# Mutating a minibinder against a GNAT family acetyltransferase

Target, a GNAT family acetyltransferase from Lachnospiraceae (possibly one domain of it): MVQRKDLLHLSFYEKSPYLGSDGPLRYRIEKSEEGEDDAKKKVMKVTIWPGPFSFDKTPEEKMSSVNFEFKEEALDEIAKWISEKSSEMKES

Starting binder, 73 residues: SKEVREIIEKARFLYNKFMEAPPDSAPREDYFENFRPYMNYVVDIFKDDPKKRKEALKVLDKLEKEIIKELNQ

Backbone model:
């Protein structure tokens, strides 16, 4: 299970991605952008994939990504979402 | 201080996750790769407070040395 305390403060993500795992589930949390031109906004991109390999060594077709708002409250949602996906992966 | 203590606790958490991961595993590599950016983050947040910066980095530098030693085994 991934808890909010397993993640860092929002200000860390302004400058660096974060890598983690929960059993067989691997995840990367990073700043990204979505939209175009005057609708472009900063987001938190969360990518998950099944182990055992690192992000760079895992085929893209095994990866799933979801965007969250770039704000502190989203980190609670991210921890919950990753935990749900981790549980689903362990059950399959 | 409270701020420095919280920074150290998170660094200890990252260190513990590294040590708990199996040797030569991707999770071990991941938590090692988190550690240096976290040290850079600490330098940045205390850029105007050299006393807090020095206090935090004293612990973080020691933890980094231990991680590197473990990787070289």
């Amino acid at each position: 299970m991934v808890q909010r305390k397993d993640l860092l403060h929002l200000s860390f993500y302004e400058k660096s991605p974060y890598l983690g795992s929960d059993g067989p589930l691997r995840y990367r949390i990073e700043k990204s952008e979505e939209g175009e031109d005057d609708a472009k906004k900063k987001v938190m991109k969360v990518t998950i994939w099944p182990g055992p390999f690192s992000f760079d060594k895992t085929p893209e077709e095994k990866m799933s990504s979801v965007n969250f708002e770039f704000k502190e409250e989203a980190l609670d949602e991210i921890a919950k979402w990753i935990s749900e996906k981790s549980s689903e992966m362990k059950e399959s | 201080s409270k701020e420095v203590r919280e920074i150290i606790e998170k660094a200890r958490f990252l260190y513990n996750k590294f040590m708990e991961a199996p040797p030569d595993s991707a999770p071990r590599e991941d938590y090692f790769e988190n550690f240096r950016p976290y040290m850079n983050y600490v330098v940045d947040i205390f850029k105007d407070d050299p006393k807090k910066r020095k206090e935090a980095l004293k612990v973080l530098d020691k933890l980094e040395k231990e991680i590197i030693k473990e990787l070289n085994q």

The target site spans a largely helical stretch from Arg4 to Lys15, strand residues Tyr18 to Ser21 and Arg26, and a loop around Pro52. The binder meets it with helices 1 and 2.

Every structure and outcome here is computed, with nothing measured. Each trial mutates the binder and is compared with the reference, the best design so far.

## Tyrosine 31 to phenylalanine

Does this helix 2 ring need its hydroxyl?

Prediction: The mutation is deleterious. Tyr31 rests against target Gly20, whereas phenylalanine makes no lasting contact, suggesting that the hydroxyl helps seat the ring.

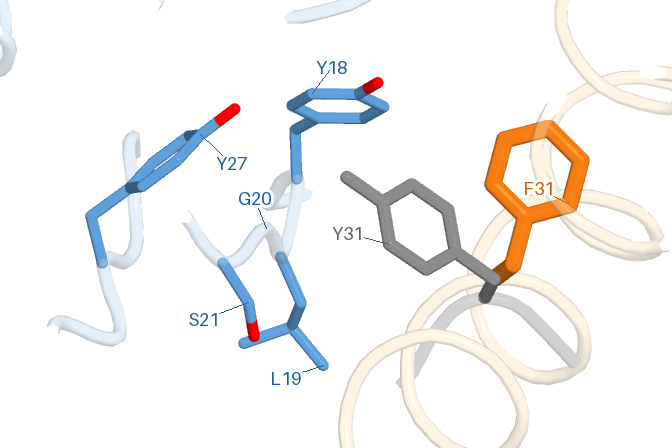
Tyrosine 31 to phenylalanine near target Gly20 and Ser21, with the old side chain gray, the new orange and target residues blue. The close-ups each come from a single predicted structure, whose polar contacts are dashed; some don't hold up in repeat predictions, and the text doesn't count them.

## Glutamate 29 to aspartate, tyrosine 31 to glutamate

How do these acidic substitutions in helix 2 fare?

Prediction: Together they are deleterious. Position 29 stays off the target, while Glu31 only grazes target Leu19 and Gly20. Losing the ring's flat surface is the likelier cause, though neither mutation is isolated.

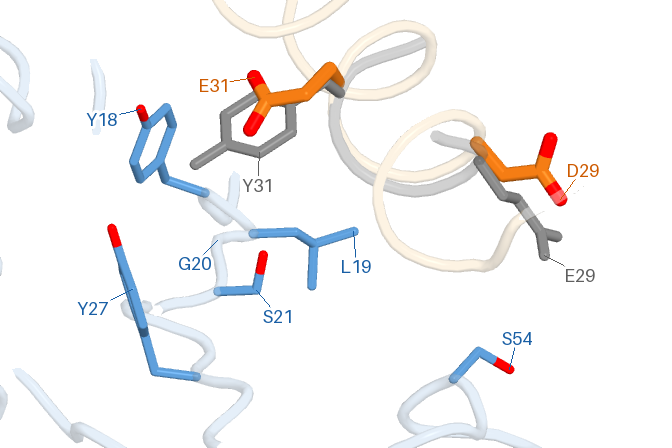
Tyrosine 31 to glutamate and glutamate 29 to aspartate, with target Leu19, Gly20 and Ser54.

## Proline 27 to alanine, asparagine 34 to glutamine

What follows from a smaller residue and a longer amide in helix 2?

Prediction: The pair is strongly deleterious, and the binder cannot be placed reliably. In the reference, Pro27 touches target Ser21 and Arg26, while Asn34 lies against target Tyr18 and Leu19 and hydrogen-bonds to the latter's backbone. Either mutation could be responsible.

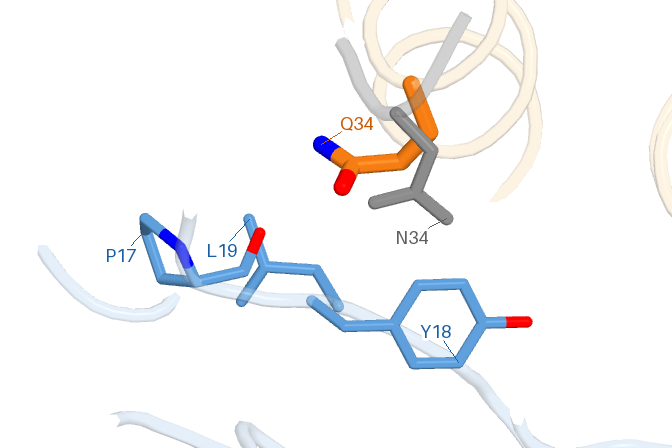
Asparagine 34 to glutamine beside target Tyr18 and Leu19.

## Asparagine 34 to glutamate

Can an acid replace the amide?

Prediction: This is strongly deleterious, leaving the binding mode uncertain. Glutamate is longer and cannot donate a side-chain hydrogen bond, so it probably fails to reproduce Asn34's fit against the backbone of target Leu19.

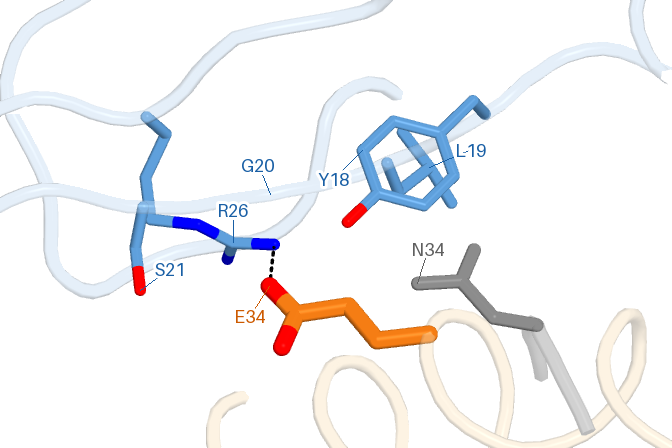
Asparagine 34 to glutamate near target Tyr18, Leu19 and Gly20.

## Methionine 39 to isoleucine

Does a branched side chain matter here in helix 2?

Prediction: The effect is neutral. Neither residue engages the target, and both are hydrophobic.

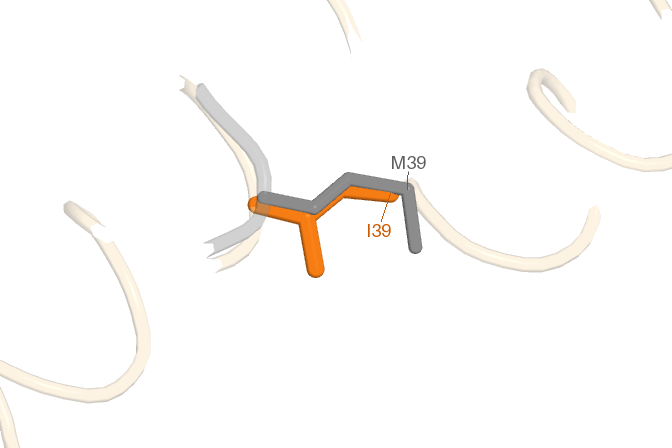
Methionine 39 to isoleucine, with no target residue near enough to draw.

## Leucine 14 to tyrosine

What does an aromatic ring do at this helix 1 position?

Prediction: It is strongly deleterious, with no dependable docking arrangement. Leu14 nestles against target Tyr18, where a larger, rigid ring may not fit.

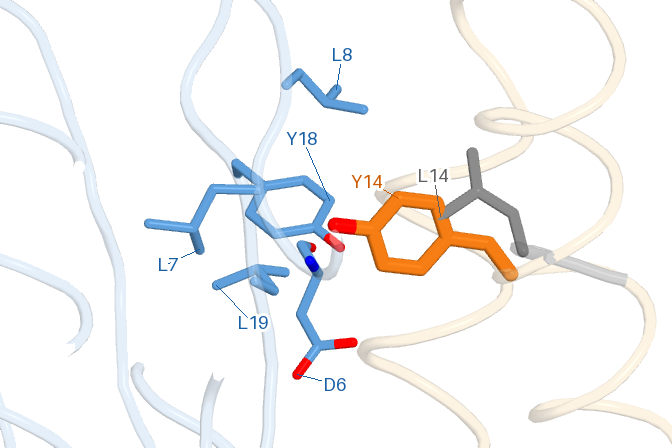
Leucine 14 to tyrosine, overlaid on the reference pose, near target Leu8 and Tyr18.

## Leucine 14 to asparagine

How about a polar residue closer to leucine's size?

Prediction: This too is strongly deleterious, and the complex is modelled without confidence. An amide is probably a poor substitute for hydrocarbon against target Tyr18, so both shape and hydrophobicity seem to matter.

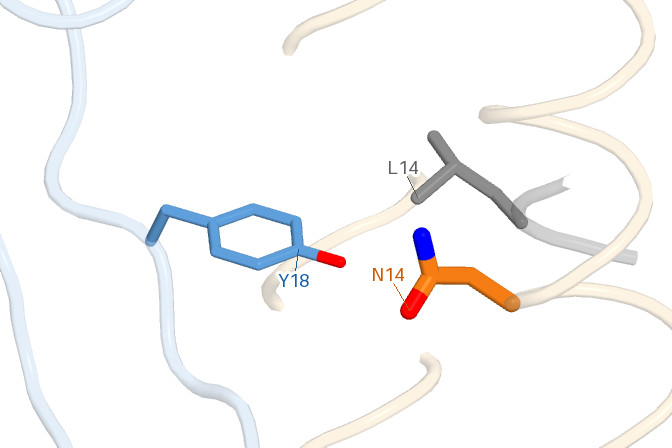
Leucine 14 to asparagine beside target Tyr18.

## Lysine 2 to leucine, aspartate 24 to glycine

What happens when these loop residues lose their charges?

Prediction: The combination is beneficial and becomes the reference. Leu2 reaches target His9, which lysine did not engage, and binder Asp44 now also nestles against its salt-bridge partner, target Lys15. Position 24 stays off the target, though glycine could ease the loop's geometry. The credit cannot be divided.

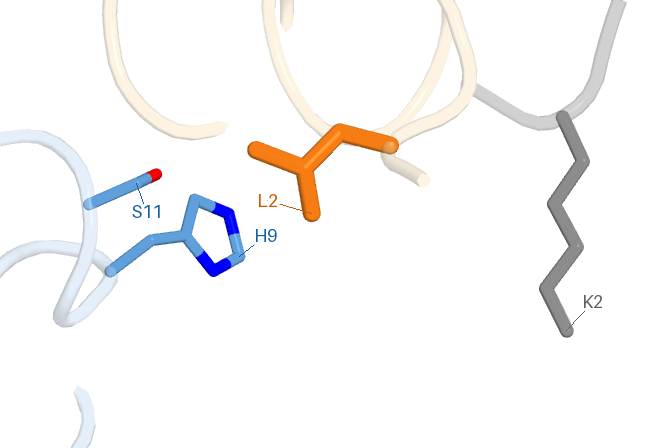
Lysine 2 to leucine near target His9 and Ser11, with the old binder laid onto the new pose.

## Phenylalanine 13 to methionine

How does a flexible chain compare with a ring in helix 1?

Prediction: Methionine is beneficial and is carried forward. It keeps the contact with target Asp6, while binder Lys17 gains packing and a salt bridge there and binder Lys10 reaches target His9. Binder Asp44 loses its added packing against target Lys15. The slimmer side chain may let its neighbours settle closer.

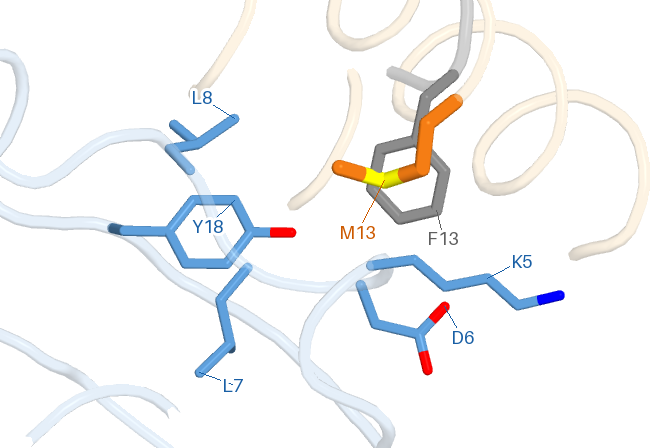
Phenylalanine 13 to methionine near target Asp6 and Leu8.

## Lysine 10 to glutamate

What does reversing this helix 1 charge do?

Prediction: The reversal is neutral, so Lys10 stays. Lysine hydrogen-bonds to the backbone of target Lys5 and Leu7 but sits near the positive Arg4. Glutamate instead bonds to target His9, through both backbone and side chain, and still lies against Leu8 and His9. The gains and losses apparently balance.

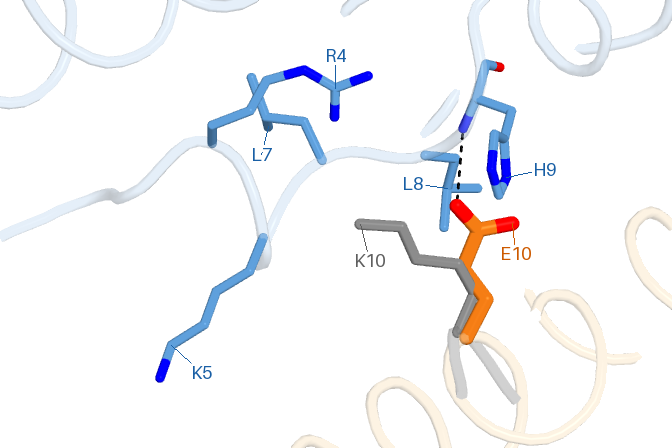
Lysine 10 to glutamate among target Arg4, Lys5, Leu7, Leu8 and His9.

## Leucine 14 to alanine

Is a small nonpolar side chain enough?

Prediction: Alanine is strongly deleterious. Leu14 touches target Leu8 and Tyr18 in this reference, and alanine reaches neither. Binder Lys10, Lys17 and Asn34 also lose packing, although binder Ala26 meets target Ser54. Leucine appears to fill a space that steadies the surrounding interface.

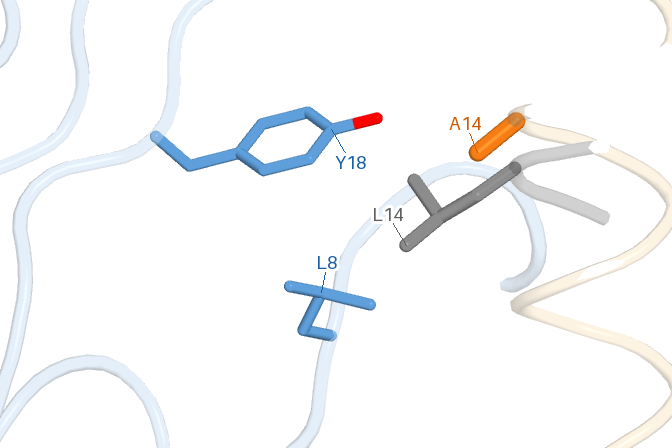
Leucine 14 to alanine near target Leu8 and Tyr18.

## Aspartate 30 to glutamate

Does the length of this helix 2 acid matter?

Prediction: Lengthening it is neutral and is not kept. Both acids touch target Leu19. Glutamate gives up the salt bridge to target Arg26 but meets Ser54 and hydrogen-bonds to the Phe55 backbone, which may compensate. Binder Ala26 also reaches target Ser54.

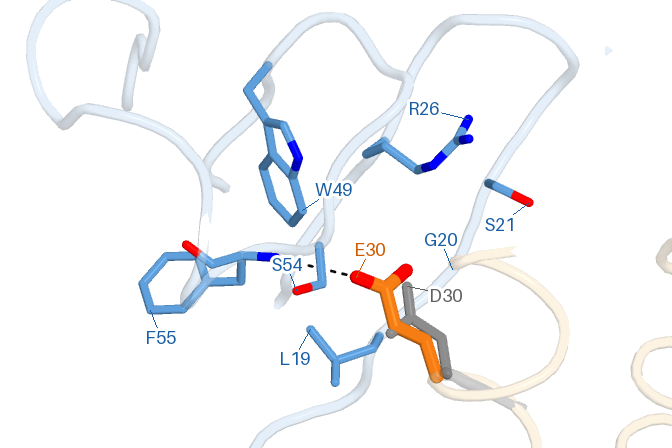
Aspartate 30 to glutamate among target Leu19, Arg26, Ser54 and Phe55.

## Leucine 2 to tyrosine

What does a polar ring do near the binder's N-terminus?

Prediction: The swap is neutral, and leucine remains. Tyrosine keeps the contact with target His9 and adds a hydrogen bond to Ser11, perhaps worth little where water competes for it.

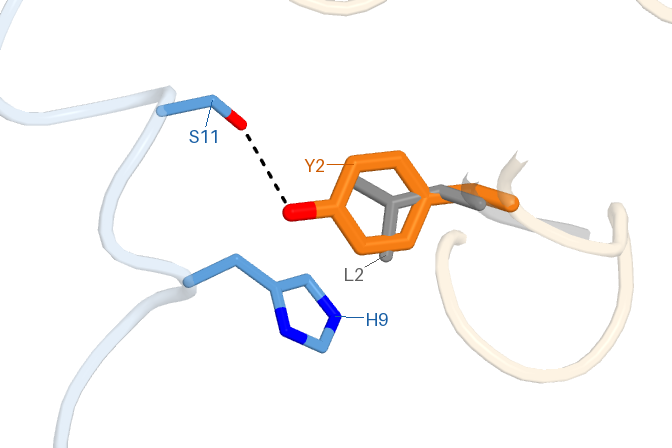
Leucine 2 to tyrosine beside target His9 and Ser11.

## Tyrosine 31 to tryptophan, tyrosine 41 to phenylalanine

Can other aromatics replace these helix 2 tyrosines?

Prediction: Jointly they are strongly deleterious. Tyr31 here touches target Gly20 and hydrogen-bonds to the Ser21 backbone, and tryptophan does neither. Phe41 keeps packing against target Ser11 and Phe12 and adds His9, but loses the hydrogen bond to Ser11. Both losses could contribute.

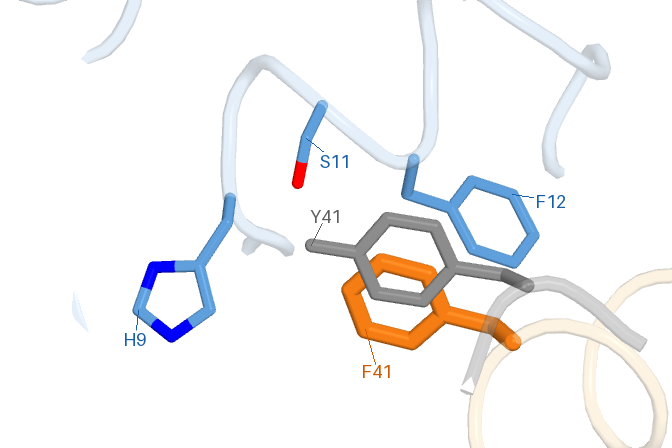
Tyrosine 41 to phenylalanine near target His9, Ser11 and Phe12.

## Aspartate 30 to phenylalanine

Could a hydrophobic ring take the acid's place beside target Leu19?

Prediction: The ring is strongly deleterious, and no trustworthy pose emerges. It can offer neither aspartate's salt bridge to target Arg26 nor glutamate's backbone hydrogen bond, and its bulk may also interfere.

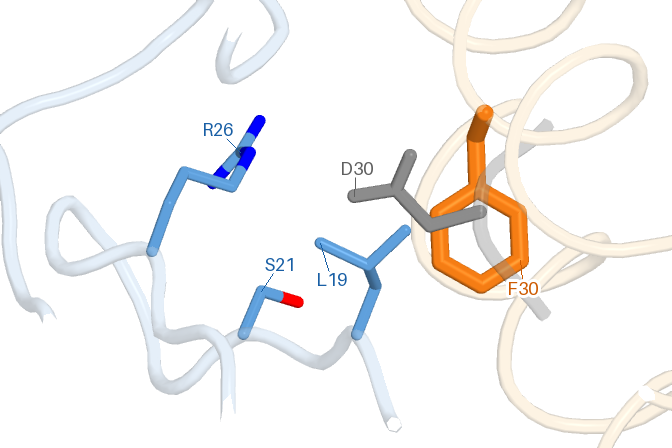
Aspartate 30 to phenylalanine near target Leu19, Ser21 and Arg26.

## Alanine 26 to serine

What does an added hydroxyl do early in helix 2?

Prediction: Serine is beneficial and joins the reference. Alanine only brushes target Arg26 and Pro52, while serine hydrogen-bonds to that arginine, plausibly securing this end of the interface with little added bulk.

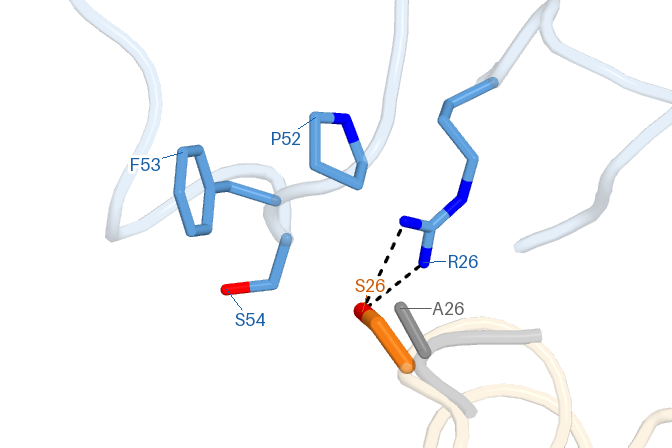
Alanine 26 to serine near target Arg26, Pro52 and Ser54.

## Proline 27 to isoleucine

Does this position need proline's ring?

Prediction: Isoleucine is neutral, so proline stays. Both lie against target Ser21 and Arg26, suggesting that either nonpolar shape serves. Binder Ser26 gains a hydrogen bond to the target Pro52 backbone, without a clear advantage.

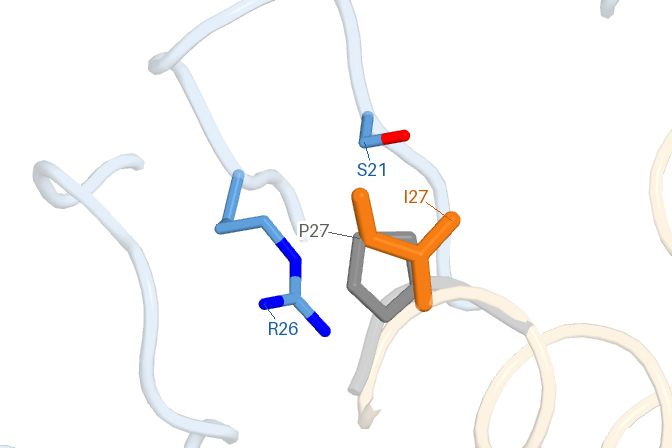
Proline 27 to isoleucine beside target Ser21 and Arg26.

## Lysine 10 to arginine, asparagine 34 to lysine

How do these basic substitutions, one in each helix, fare?

Prediction: The pair is strongly deleterious, leaving the binder's placement unclear. Arg10 would keep a positive charge near target Arg4, and Lys34 removes the short amide that meets target Leu19. The earlier results at position 34 point toward the latter, but arginine is not tested alone.

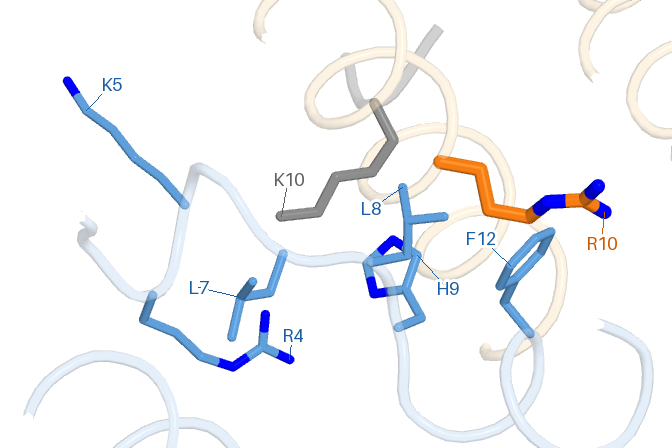
Lysine 10 to arginine, overlaid on the reference pose, near target Arg4, Lys5 and Leu7.

## Tyrosine 31 to phenylalanine, in the updated reference

Does this mutation behave differently in the changed binder?

Prediction: It is again deleterious. Tyr31 now touches target Tyr18 and Gly20 and hydrogen-bonds to the Ser21 backbone, while phenylalanine holds none of these contacts. The hydroxyl probably anchors the ring.

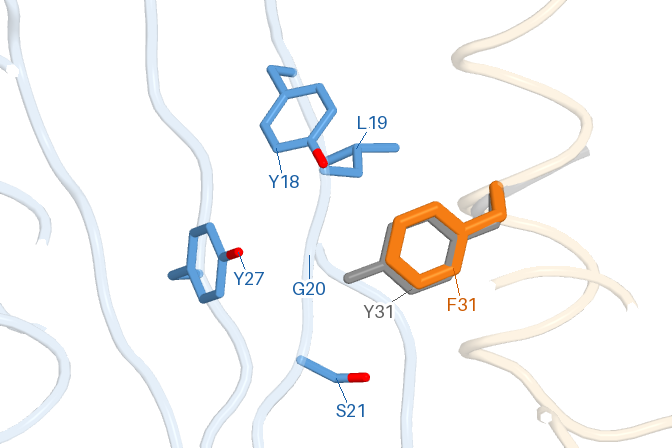
Tyrosine 31 to phenylalanine near target Tyr18, Gly20 and Ser21.

## The resulting design

The best design carries lysine 2 to leucine, phenylalanine 13 to methionine, aspartate 24 to glycine and alanine 26 to serine. Together these are predicted to be strongly beneficial relative to the start, and the interface is modelled with confidence.

Final sequence: SLEVREIIEKARMLYNKFMEAPPGSSPREDYFENFRPYMNYVVDIFKDDPKKRKEALKVLDKLEKEIIKELNQ

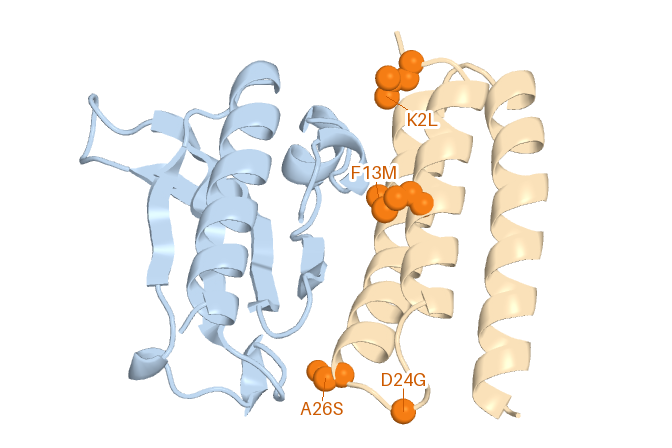
The final complex, with the target pale blue, the binder pale orange and the mutated side chains as orange spheres.

## What this target wants

The predictions favor a close fit along the target's Tyr18 to Ser21 strand. That means leucine at binder position 14 against target Leu8 and Tyr18, tyrosine at 31 with its hydroxyl available to the Ser21 backbone, and asparagine at 34 for the Leu19 backbone.

Near target Arg26, they favor serine at binder position 26, proline or isoleucine at 27, and either acid at 30. Near target Asp6, methionine at 13 beats phenylalanine and accompanies a salt bridge from binder Lys17. Beside target His9, position 10 accepts lysine or glutamate, and position 2 leucine or tyrosine, although Leu2's benefit is seen only together with Gly24.

Binder Pro37, Tyr38 and Tyr41 cover target Phe12, and binder Asp44 pairs with target Lys15, but none is tested alone.

The predictions argue against small, polar or aromatic replacements for binder Leu14, longer or charged residues at 34, phenylalanine at 30, and every replacement tried for Tyr31.